# Redesigning a minibinder against a cellobiose transporter subunit

The target was subunit IIA of a PTS cellobiose transporter from Bacillota, part of a bacterial sugar-uptake system.

Target sequence: MEALYEASFTLIGIAGDSKAESMQAIDCCKQGDFEGARKHLAAADETMVKAHDAQTEMLQQEAEGNPVPVNIILVHAQDHLTMAQVMRDMAEQFMDLYQTVQTLKESK

The site was a helical surface, with Tyr5, Glu6, Phe9, Thr10, Ile12, Gly13 and Asp17 along one stretch and Ile73, His76 and His80 along another. An 86-residue minibinder faced it with helices 2, 3 and 4 and adjoining loops.

Starting design: MREELREAFELVRRLKREGTSYYDAQQEVAAFARERIGDDEDGLLGLFGFVLVFEPDDRILYDYARARFARRGEDELFEEFVAAAR

Co-folded model of the target and the binder:
């Protein structure tokens, strides 16, 4: 198995888990479960740590003069990670909005 | 090799049904592929079950997987997996 392609699929898997946590956070917000939403956002962040560690390792290898070969699947994996971070950030904004809406509804 | 590829695909489907995380499912399928298929291009084919089941809407990964199966003469097996992936 080509090691770089396996690494790329690993990053896609990490991003998938983070995106799923962000979507669950939004679903919790829709149900008024803001404690659950915060737990899912924290899990999304924890999941992304694995991706961050892998990226840091690649950066250090390049700084030592041994850049990791780049292929289209690795580039695509980075897109998945970026979208997962964007989705996480947006889920936090949705949580803030749903909390405001809930407060307004309770105040009549 | 076809039988091992079918086994890898069925592993992925089972992991999805069991609610396994994307990361854990990817790791298990990669380990299966390394141990049962190979640490080479053939082993890489074993990972595409993960793509078809866990990332079904990713057109880039789908087109790439189709091309890699076609390169190995496994077009029919790929279509079998696509049909089974829901």
């Amino acid at each position: 198995m080509e090691a770089l392609y396996e690494a790329s699929f690993t990053l896609i898997g990490i991003a998938g888990d983070s995106k799923a946590e962000s979507m669950q956070a939004i679903d919790c917000c829709k149900q008024g479960d803001f404690e659950g939403a915060r737990k899912h956002l924290a899990a999304a962040d924890e999941t992304m740590v694995k991706a961050h560690d892998a990226q840091t390792e690649m950066l250090q290898q390049e700084a030592e003069g041994n850049p990791v070969p780049v292929n289209i699947i690795l580039v695509h994996a980075q897109d998945h990670l970026t979208m997962a971070q964007v989705m996480r950030d947006m889920a936090e904004q949705f949580m803030d909005l749903y909390q405001t809406v809930q407060t307004l509804k309770e105040s009549k | 090799m076809r039988e091992e590829l079918r086994e890898a695909f069925e592993l992925v489907r089972r992991l999805k049904r069991e609610g396994t995380s994307y990361y854990d499912a990817q790791q298990e399928v990669a380990a299966f592929a390394r141990e049962r298929i190979g640490d080479d291009e053939d082993g890489l084919l074993g990972l595409f079950g993960f793509v078809l089941v866990f990332e079904p809407d990713d057109r880039i990964l789908y087109d790439y997987a189709r091309a890699r199966f076609a390169r190995r003469g496994e077009d029919e097996l790929f279509e079998e997996f696509v049909a089974a992936a829901r």

Every structure and outcome here was computed, and none was measured. Each trial made replacements in the binder and was compared with the baseline, the best design up to then.

## Trial 1: Asp58 to Gln, Ile60 to Val, Tyr64 to Asn

The binder's loop residue Asp58 hydrogen-bonded to target His76 and His80. On helix 4, Ile60 touched target His76, and Tyr64 met Tyr5 and Ile73. The bottom line was far poorer predicted binding. The binder could not be placed reliably, perhaps because it had lost a carboxylate and nonpolar bulk together.

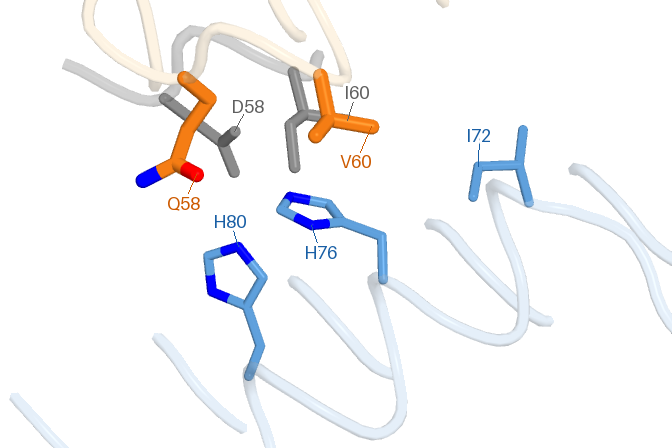
Asp58 to Gln and Ile60 to Val near target Ile72, His76 and His80, with old side chains gray, new ones orange and target residues blue. Dashes in these pictures mark polar contacts in a single prediction; only those that persist from model to model count as bonds in the text.

## Trial 2: Asp24 to Glu, Ala30 to Ile, Asp40 to Pro

Asp24 had no lasting contact, Ala30 lay against target Glu6, and Asp40 made a backbone hydrogen bond to target Met1. When it came to these replacements, modelled binding got worse. Glu24 stayed clear and Ile30 still met Glu6, but Pro40 lost the bond, possibly because proline has no amide hydrogen.

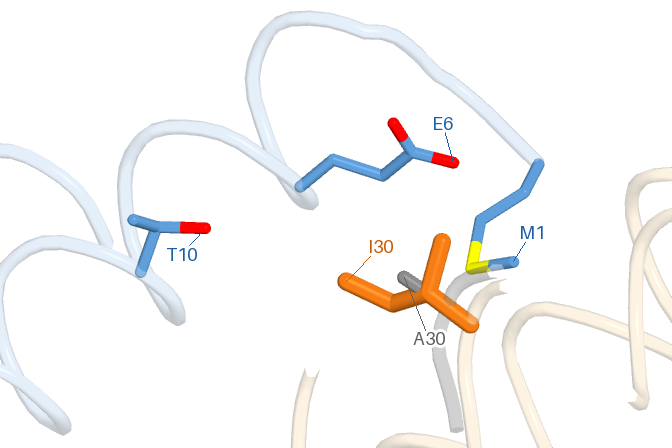
Ala30 to Ile, with target Met1, Glu6 and Thr10.

## Trial 3: Glu55 to Tyr, Asp58 to Tyr, Ile60 to Tyr

Glu55 rested on target Ile12, while Asp58 and Ile60 shared target His76. Checked in silico, this looked like a large downgrade. No dependable pose emerged. The rings may have crowded the site, and Asp58's carboxylate was again missing.

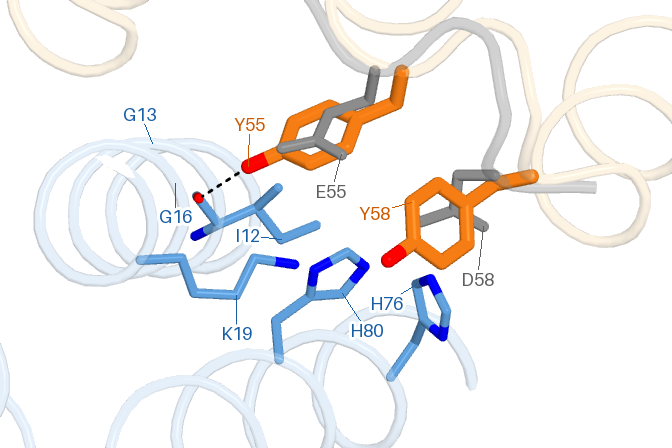
Glu55 to Tyr and Asp58 to Tyr, with target Ile12, Lys19, His76 and His80.

## Trial 4: Leu44 to Tyr, Glu55 to Arg, Ile60 to Ala

Leu44, on helix 3, covered target Tyr5 and Phe9; Glu55 met Ile12, and Ile60 met His76. Compared with the baseline, the set was predicted to reduce affinity. Tyr44 kept leucine's partners, Arg55 traded Ile12 for a hydrogen bond to target His80, and Ala60 hardly reached His76. Lost packing probably outweighed the new bond.

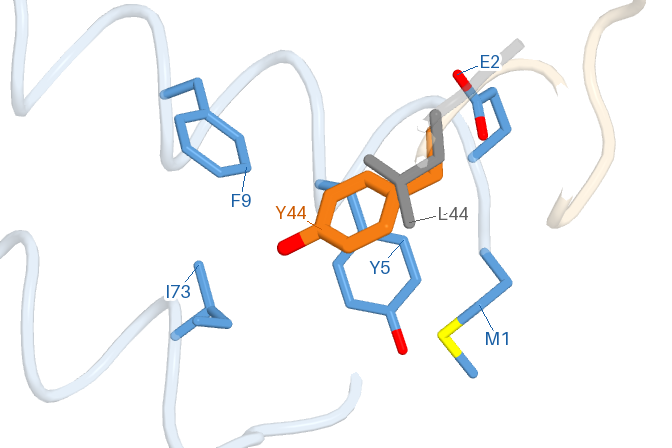
Leu44 to Tyr, with target Tyr5, Phe9 and Ile73.

## Trial 5: Tyr22 to His, Phe50 to Trp, Ile60 to Phe

Tyr22, on helix 2, lay across target Gly13, Gly16 and Asp17. Phe50 only grazed target Phe9 and Gly13, and Ile60 touched His76. Against the baseline, this variant won on predicted affinity, and all three replacements were carried forward.

His22 added a hydrogen bond to target Asp17, Trp50 settled onto Ile12 and Gly13, and Phe60 extended to Ile72, though binder Tyr64 left target Tyr5. Glycine leaves room for a flat ring, which may have suited tryptophan, but the credit could not be divided.

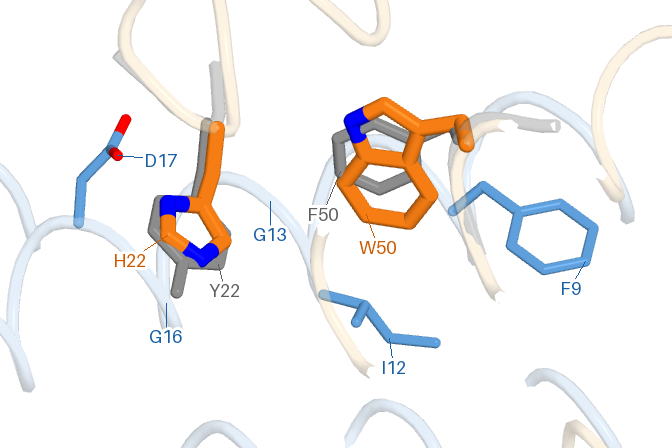
Tyr22 to His and Phe50 to Trp, with target Phe9, Ile12, Gly13, Gly16 and Asp17.

## Trial 6: Gln26 to Met, Asp40 to Leu, Tyr64 to Ile

Gln26 touched target Phe9 and hydrogen-bonded to Thr10, Asp40 held the backbone of Met1, and Tyr64 touched Ile73. The verdict was poorer computed binding. Met26 and Ile64 kept their packing, and Leu40 moved to target Glu2. The bonds to Thr10 and Met1 vanished, perhaps with too little gained in return.

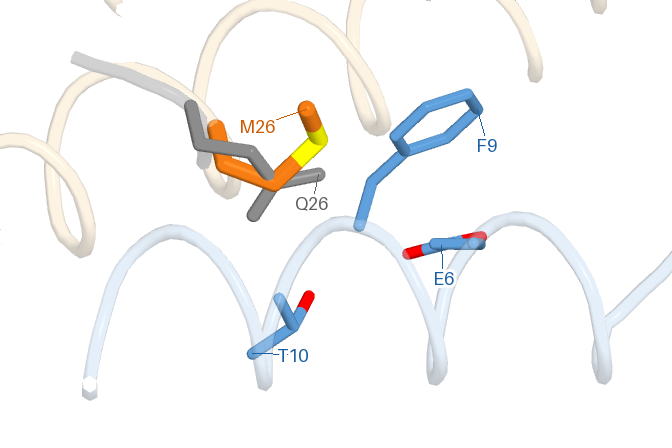
Gln26 to Met, with target Glu6, Phe9 and Thr10.

## Trial 7: Ala30 to Phe, Glu41 to Leu, Asp58 to Arg

Ala30 met target Glu6, Glu41 brushed Met1, and Asp58 bridged His76 and His80. With these replacements, predicted binding got much worse. Phe30 stayed on Glu6 and Leu41 reached target Glu2 and Tyr5. Arg58, however, lost the histidine hydrogen bonds and brought positive charge near target Lys19, a likely repulsion.

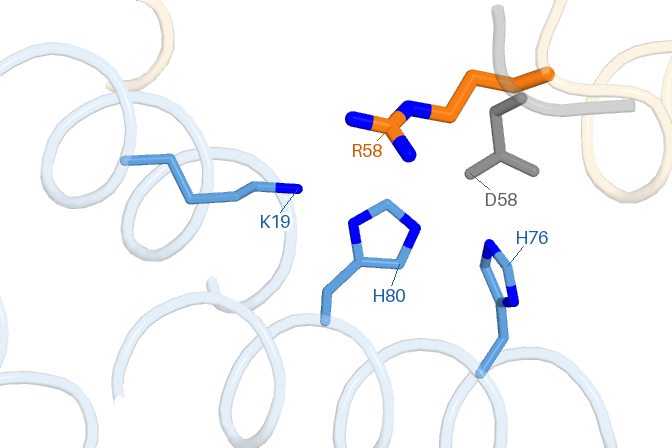
Asp58 to Arg, with target Lys19, His76 and His80.

## Trial 8: Phe48 to Ser, Phe60 to Asn

Phe48 sat against target Phe9, and Phe60 against Ile72 and His76. In silico, the pair looked like a severe downgrade. Ser48 made no lasting contact and Asn60 kept only His76. Small polar groups presumably left these hydrophobic patches uncovered.

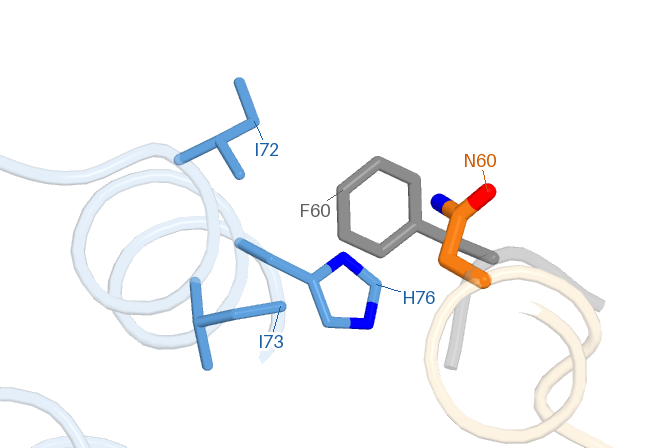
Phe60 to Asn, with target Ile72, Ile73 and His76.

## Trial 9: Gln26 to Arg, Asp39 to Leu, Trp50 to Phe

Gln26 engaged target Phe9 and Thr10, Asp39 bonded to the backbone of Met1, and Trp50 covered Ile12 and Gly13. Relative to the baseline, these replacements were predicted to reduce affinity sharply. The pose became uncertain, leaving no contacts to explain why.

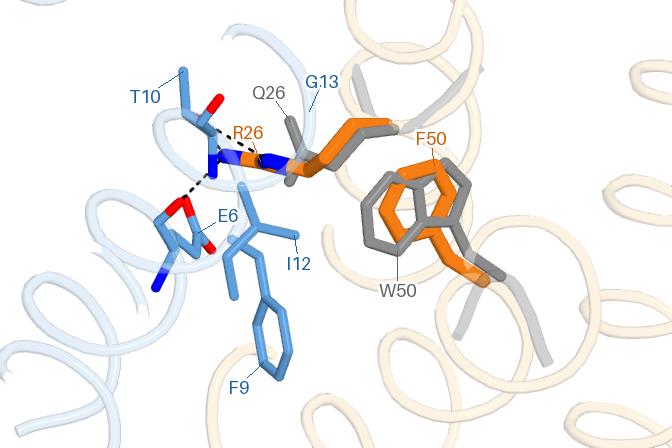
Gln26 to Arg and Trp50 to Phe, with target Phe9, Thr10, Ile12 and Gly13.

## Trial 10: His22 to Lys, Phe60 to Ser

His22 hydrogen-bonded to target Asp17, and Phe60 spanned Ile72 and His76. Against the baseline, the variant lost on modelled affinity. Lys22 kept the packing and backbone bond but lost histidine's extra hydrogen bond, despite a charge complementary to Asp17. Ser60 only skimmed His76. Either loss could have mattered.

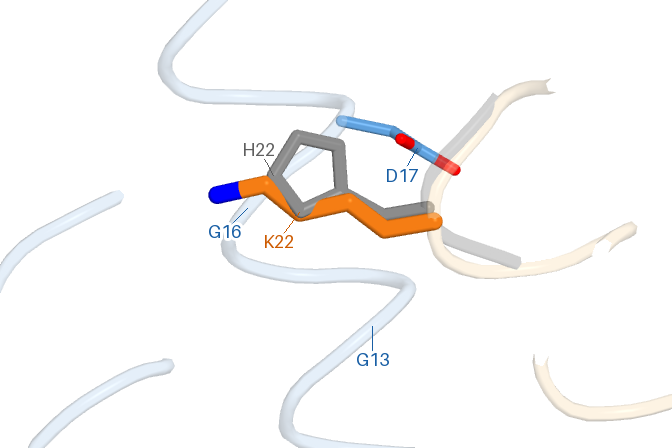
His22 to Lys, with target Gly13, Gly16 and Asp17.

## Trial 11: Gln26 to Val, Ala30 to Ile

These helix 2 neighbours faced target Phe9 and Thr10 (Gln26) and Glu6 (Ala30). The bottom line was improved predicted binding, and both joined the baseline.

Val26 kept Phe9 but gave up the Thr10 hydrogen bond, while Ile30 touched Met1 as well as Glu6. Elsewhere, binder Phe60 reached target Ile73 and Tyr64 bonded to Tyr5 again. Compact branched side chains may have fitted more snugly. Ile30 had also appeared in a losing set, so its company evidently mattered.

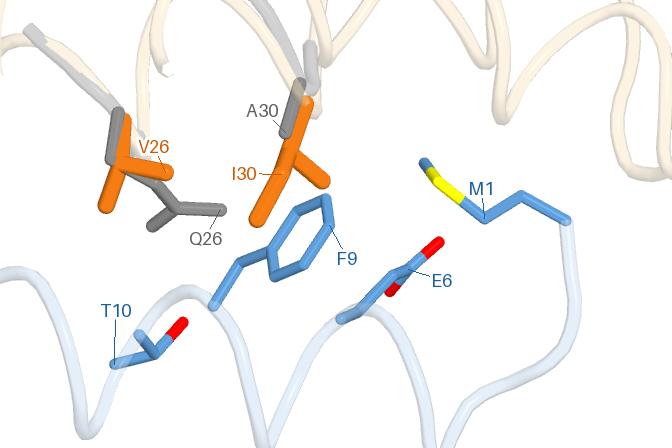
Gln26 to Val and Ala30 to Ile, with target Met1, Glu6, Phe9 and Thr10.

## Trial 12: Arg34 to Asn, Asp39 to Phe

Arg34 formed a salt bridge with target Glu6, and Asp39 bonded to the backbone of Met1. Here, computed binding stayed about where it was, and neither replacement was kept. Asn34 hydrogen-bonded to Glu6, and Phe39 retained the backbone bond while leaning on Met1. The changes may have been individually mild or offsetting.

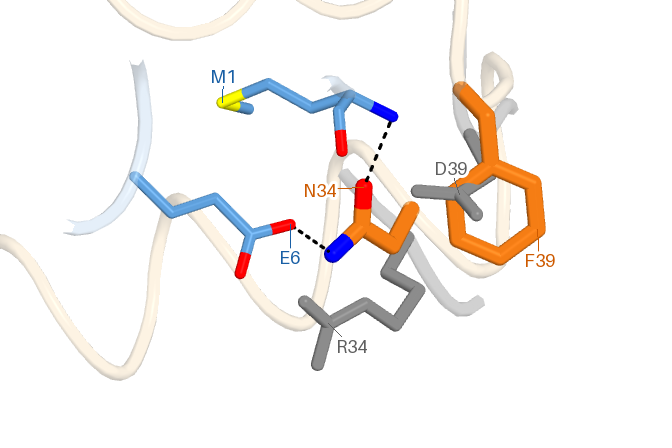
Asp39 to Phe and Arg34 to Asn, with target Met1 and Glu6.

## Trial 13: Gly43 to Ala, Gly46 to Ala, Val51 to Ala

On helix 3, Gly43 grazed target Met1, while Gly46 and Val51 had no lasting contact in this baseline. Checked in silico, the alanines looked like an upgrade and were carried forward.

Only Ala51 touched the target, at Phe9. Binder Phe48 gained target Ile73, and Tyr64 gained Ile72 while losing its Tyr5 bond. Alanine favors helices more than glycine or valine does, so a steadier, better-seated helix was a plausible cause.

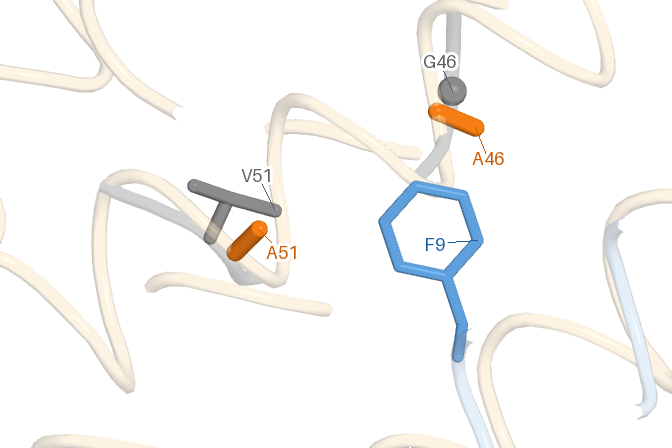
Val51 to Ala and Gly46 to Ala, with target Phe9.

## Trial 14: Trp50 to Phe, Leu61 to Ile, Arg68 to Val

Trp50 now covered target Phe9, Ile12 and Gly13; Leu61 touched His76, and Arg68 brushed Tyr5. Compared with the baseline, this set was predicted to lower affinity. Ile61 kept His76, Val68 lost contact, and Phe50 scarcely reached Phe9 and Gly13. The smaller ring was a likely cost, even though binder Glu55 gained a salt bridge to target Lys19.

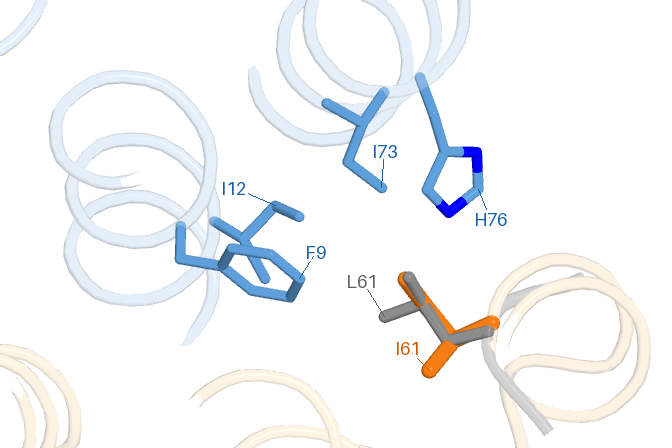
Leu61 to Ile, with target Phe9, Ile12, Ile73 and His76.

## Trial 15: Tyr23 to Trp, Leu44 to Ala, Phe60 to Leu

Tyr23 lay against target Thr10, Ile14 and Lys50, Leu44 against Tyr5, and Phe60 against Ile72 and His76. The variant lost to the baseline on predicted affinity. Ala44 still met Tyr5, but Trp23 gave up Thr10 and Leu60 gave up Ile72, suggesting poorer coverage at both places.

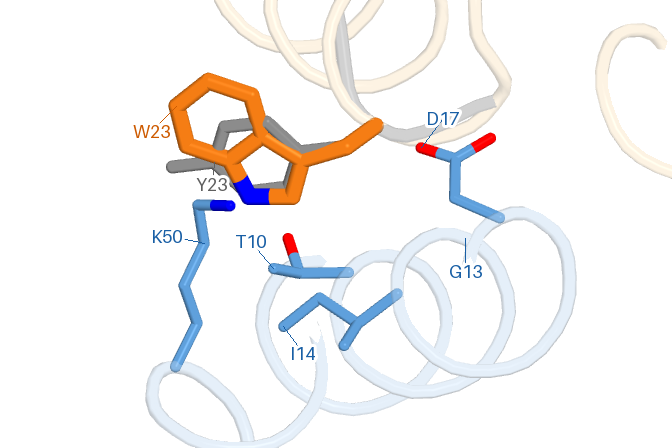
Tyr23 to Trp, with target Thr10, Ile14, Asp17 and Lys50.

## Trial 16: Phe60 to Leu, Leu61 to Ser, Tyr64 to Ile

Together, these helix 4 residues covered target Ile72, Ile73 and His76. The result was poorer modelled binding. Leu60 held only His76, Ser61 hardly reached it, and Ile64 just grazed Ile73. The smaller side chains probably left this patch underfilled.

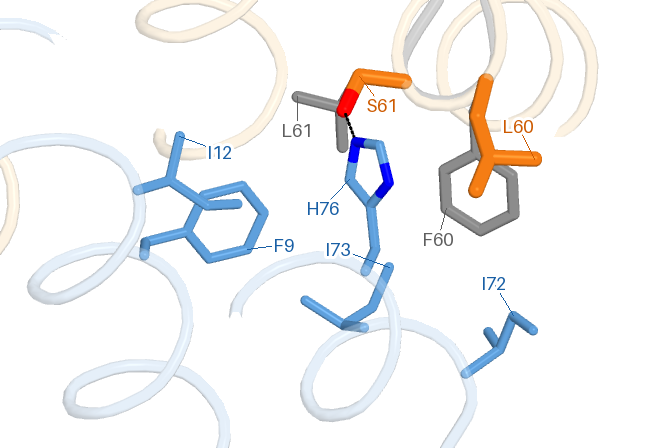
Phe60 to Leu and Leu61 to Ser, with target Ile72, Ile73 and His76.

## The resulting design

The best design came from trial 13 and carried His22, Val26, Ile30, Ala43, Ala46, Trp50, Ala51 and Phe60. It was predicted to bind far better than the start, with a confidently modelled interface.

Final design: MREELREAFELVRRLKREGTSHYDAVQEVIAFARERIGDDEDALLALFGWALVFEPDDRFLYDYARARFARRGEDELFEEFVAAAR

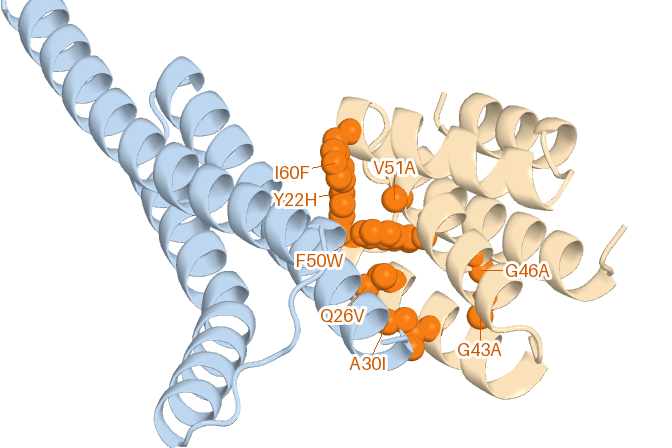
The final complex, with the target pale blue, the binder pale orange and side chains differing from the start as orange spheres.

## What this target wants

The predictions favored nonpolar cover around target Phe9, supplied by binder Val26, Leu47, Phe48, Trp50 and Ala51, with tryptophan's broad ring extending over target Ile12 and Gly13. Binder Phe60, Leu61 and Tyr64 provided similar bulk over target Ile72, Ile73 and His76. Ile30 and Leu44 covered target Glu6 and Tyr5, and alanine was favored over glycine in helix 3.

The favored polar contacts joined binder Asp58 to target His76 and His80, binder His22 and Tyr23 to target Asp17, and binder Gln27 to target Thr10. The salt bridge from binder Arg34 appeared replaceable.

Every set that removed Asp58 was predicted to bind far worse. The predictions also discouraged positive charge near target Lys19 and smaller side chains at binder positions 48, 50, 60 and 64. Since replacements always came in groups, these preferences remained inferences.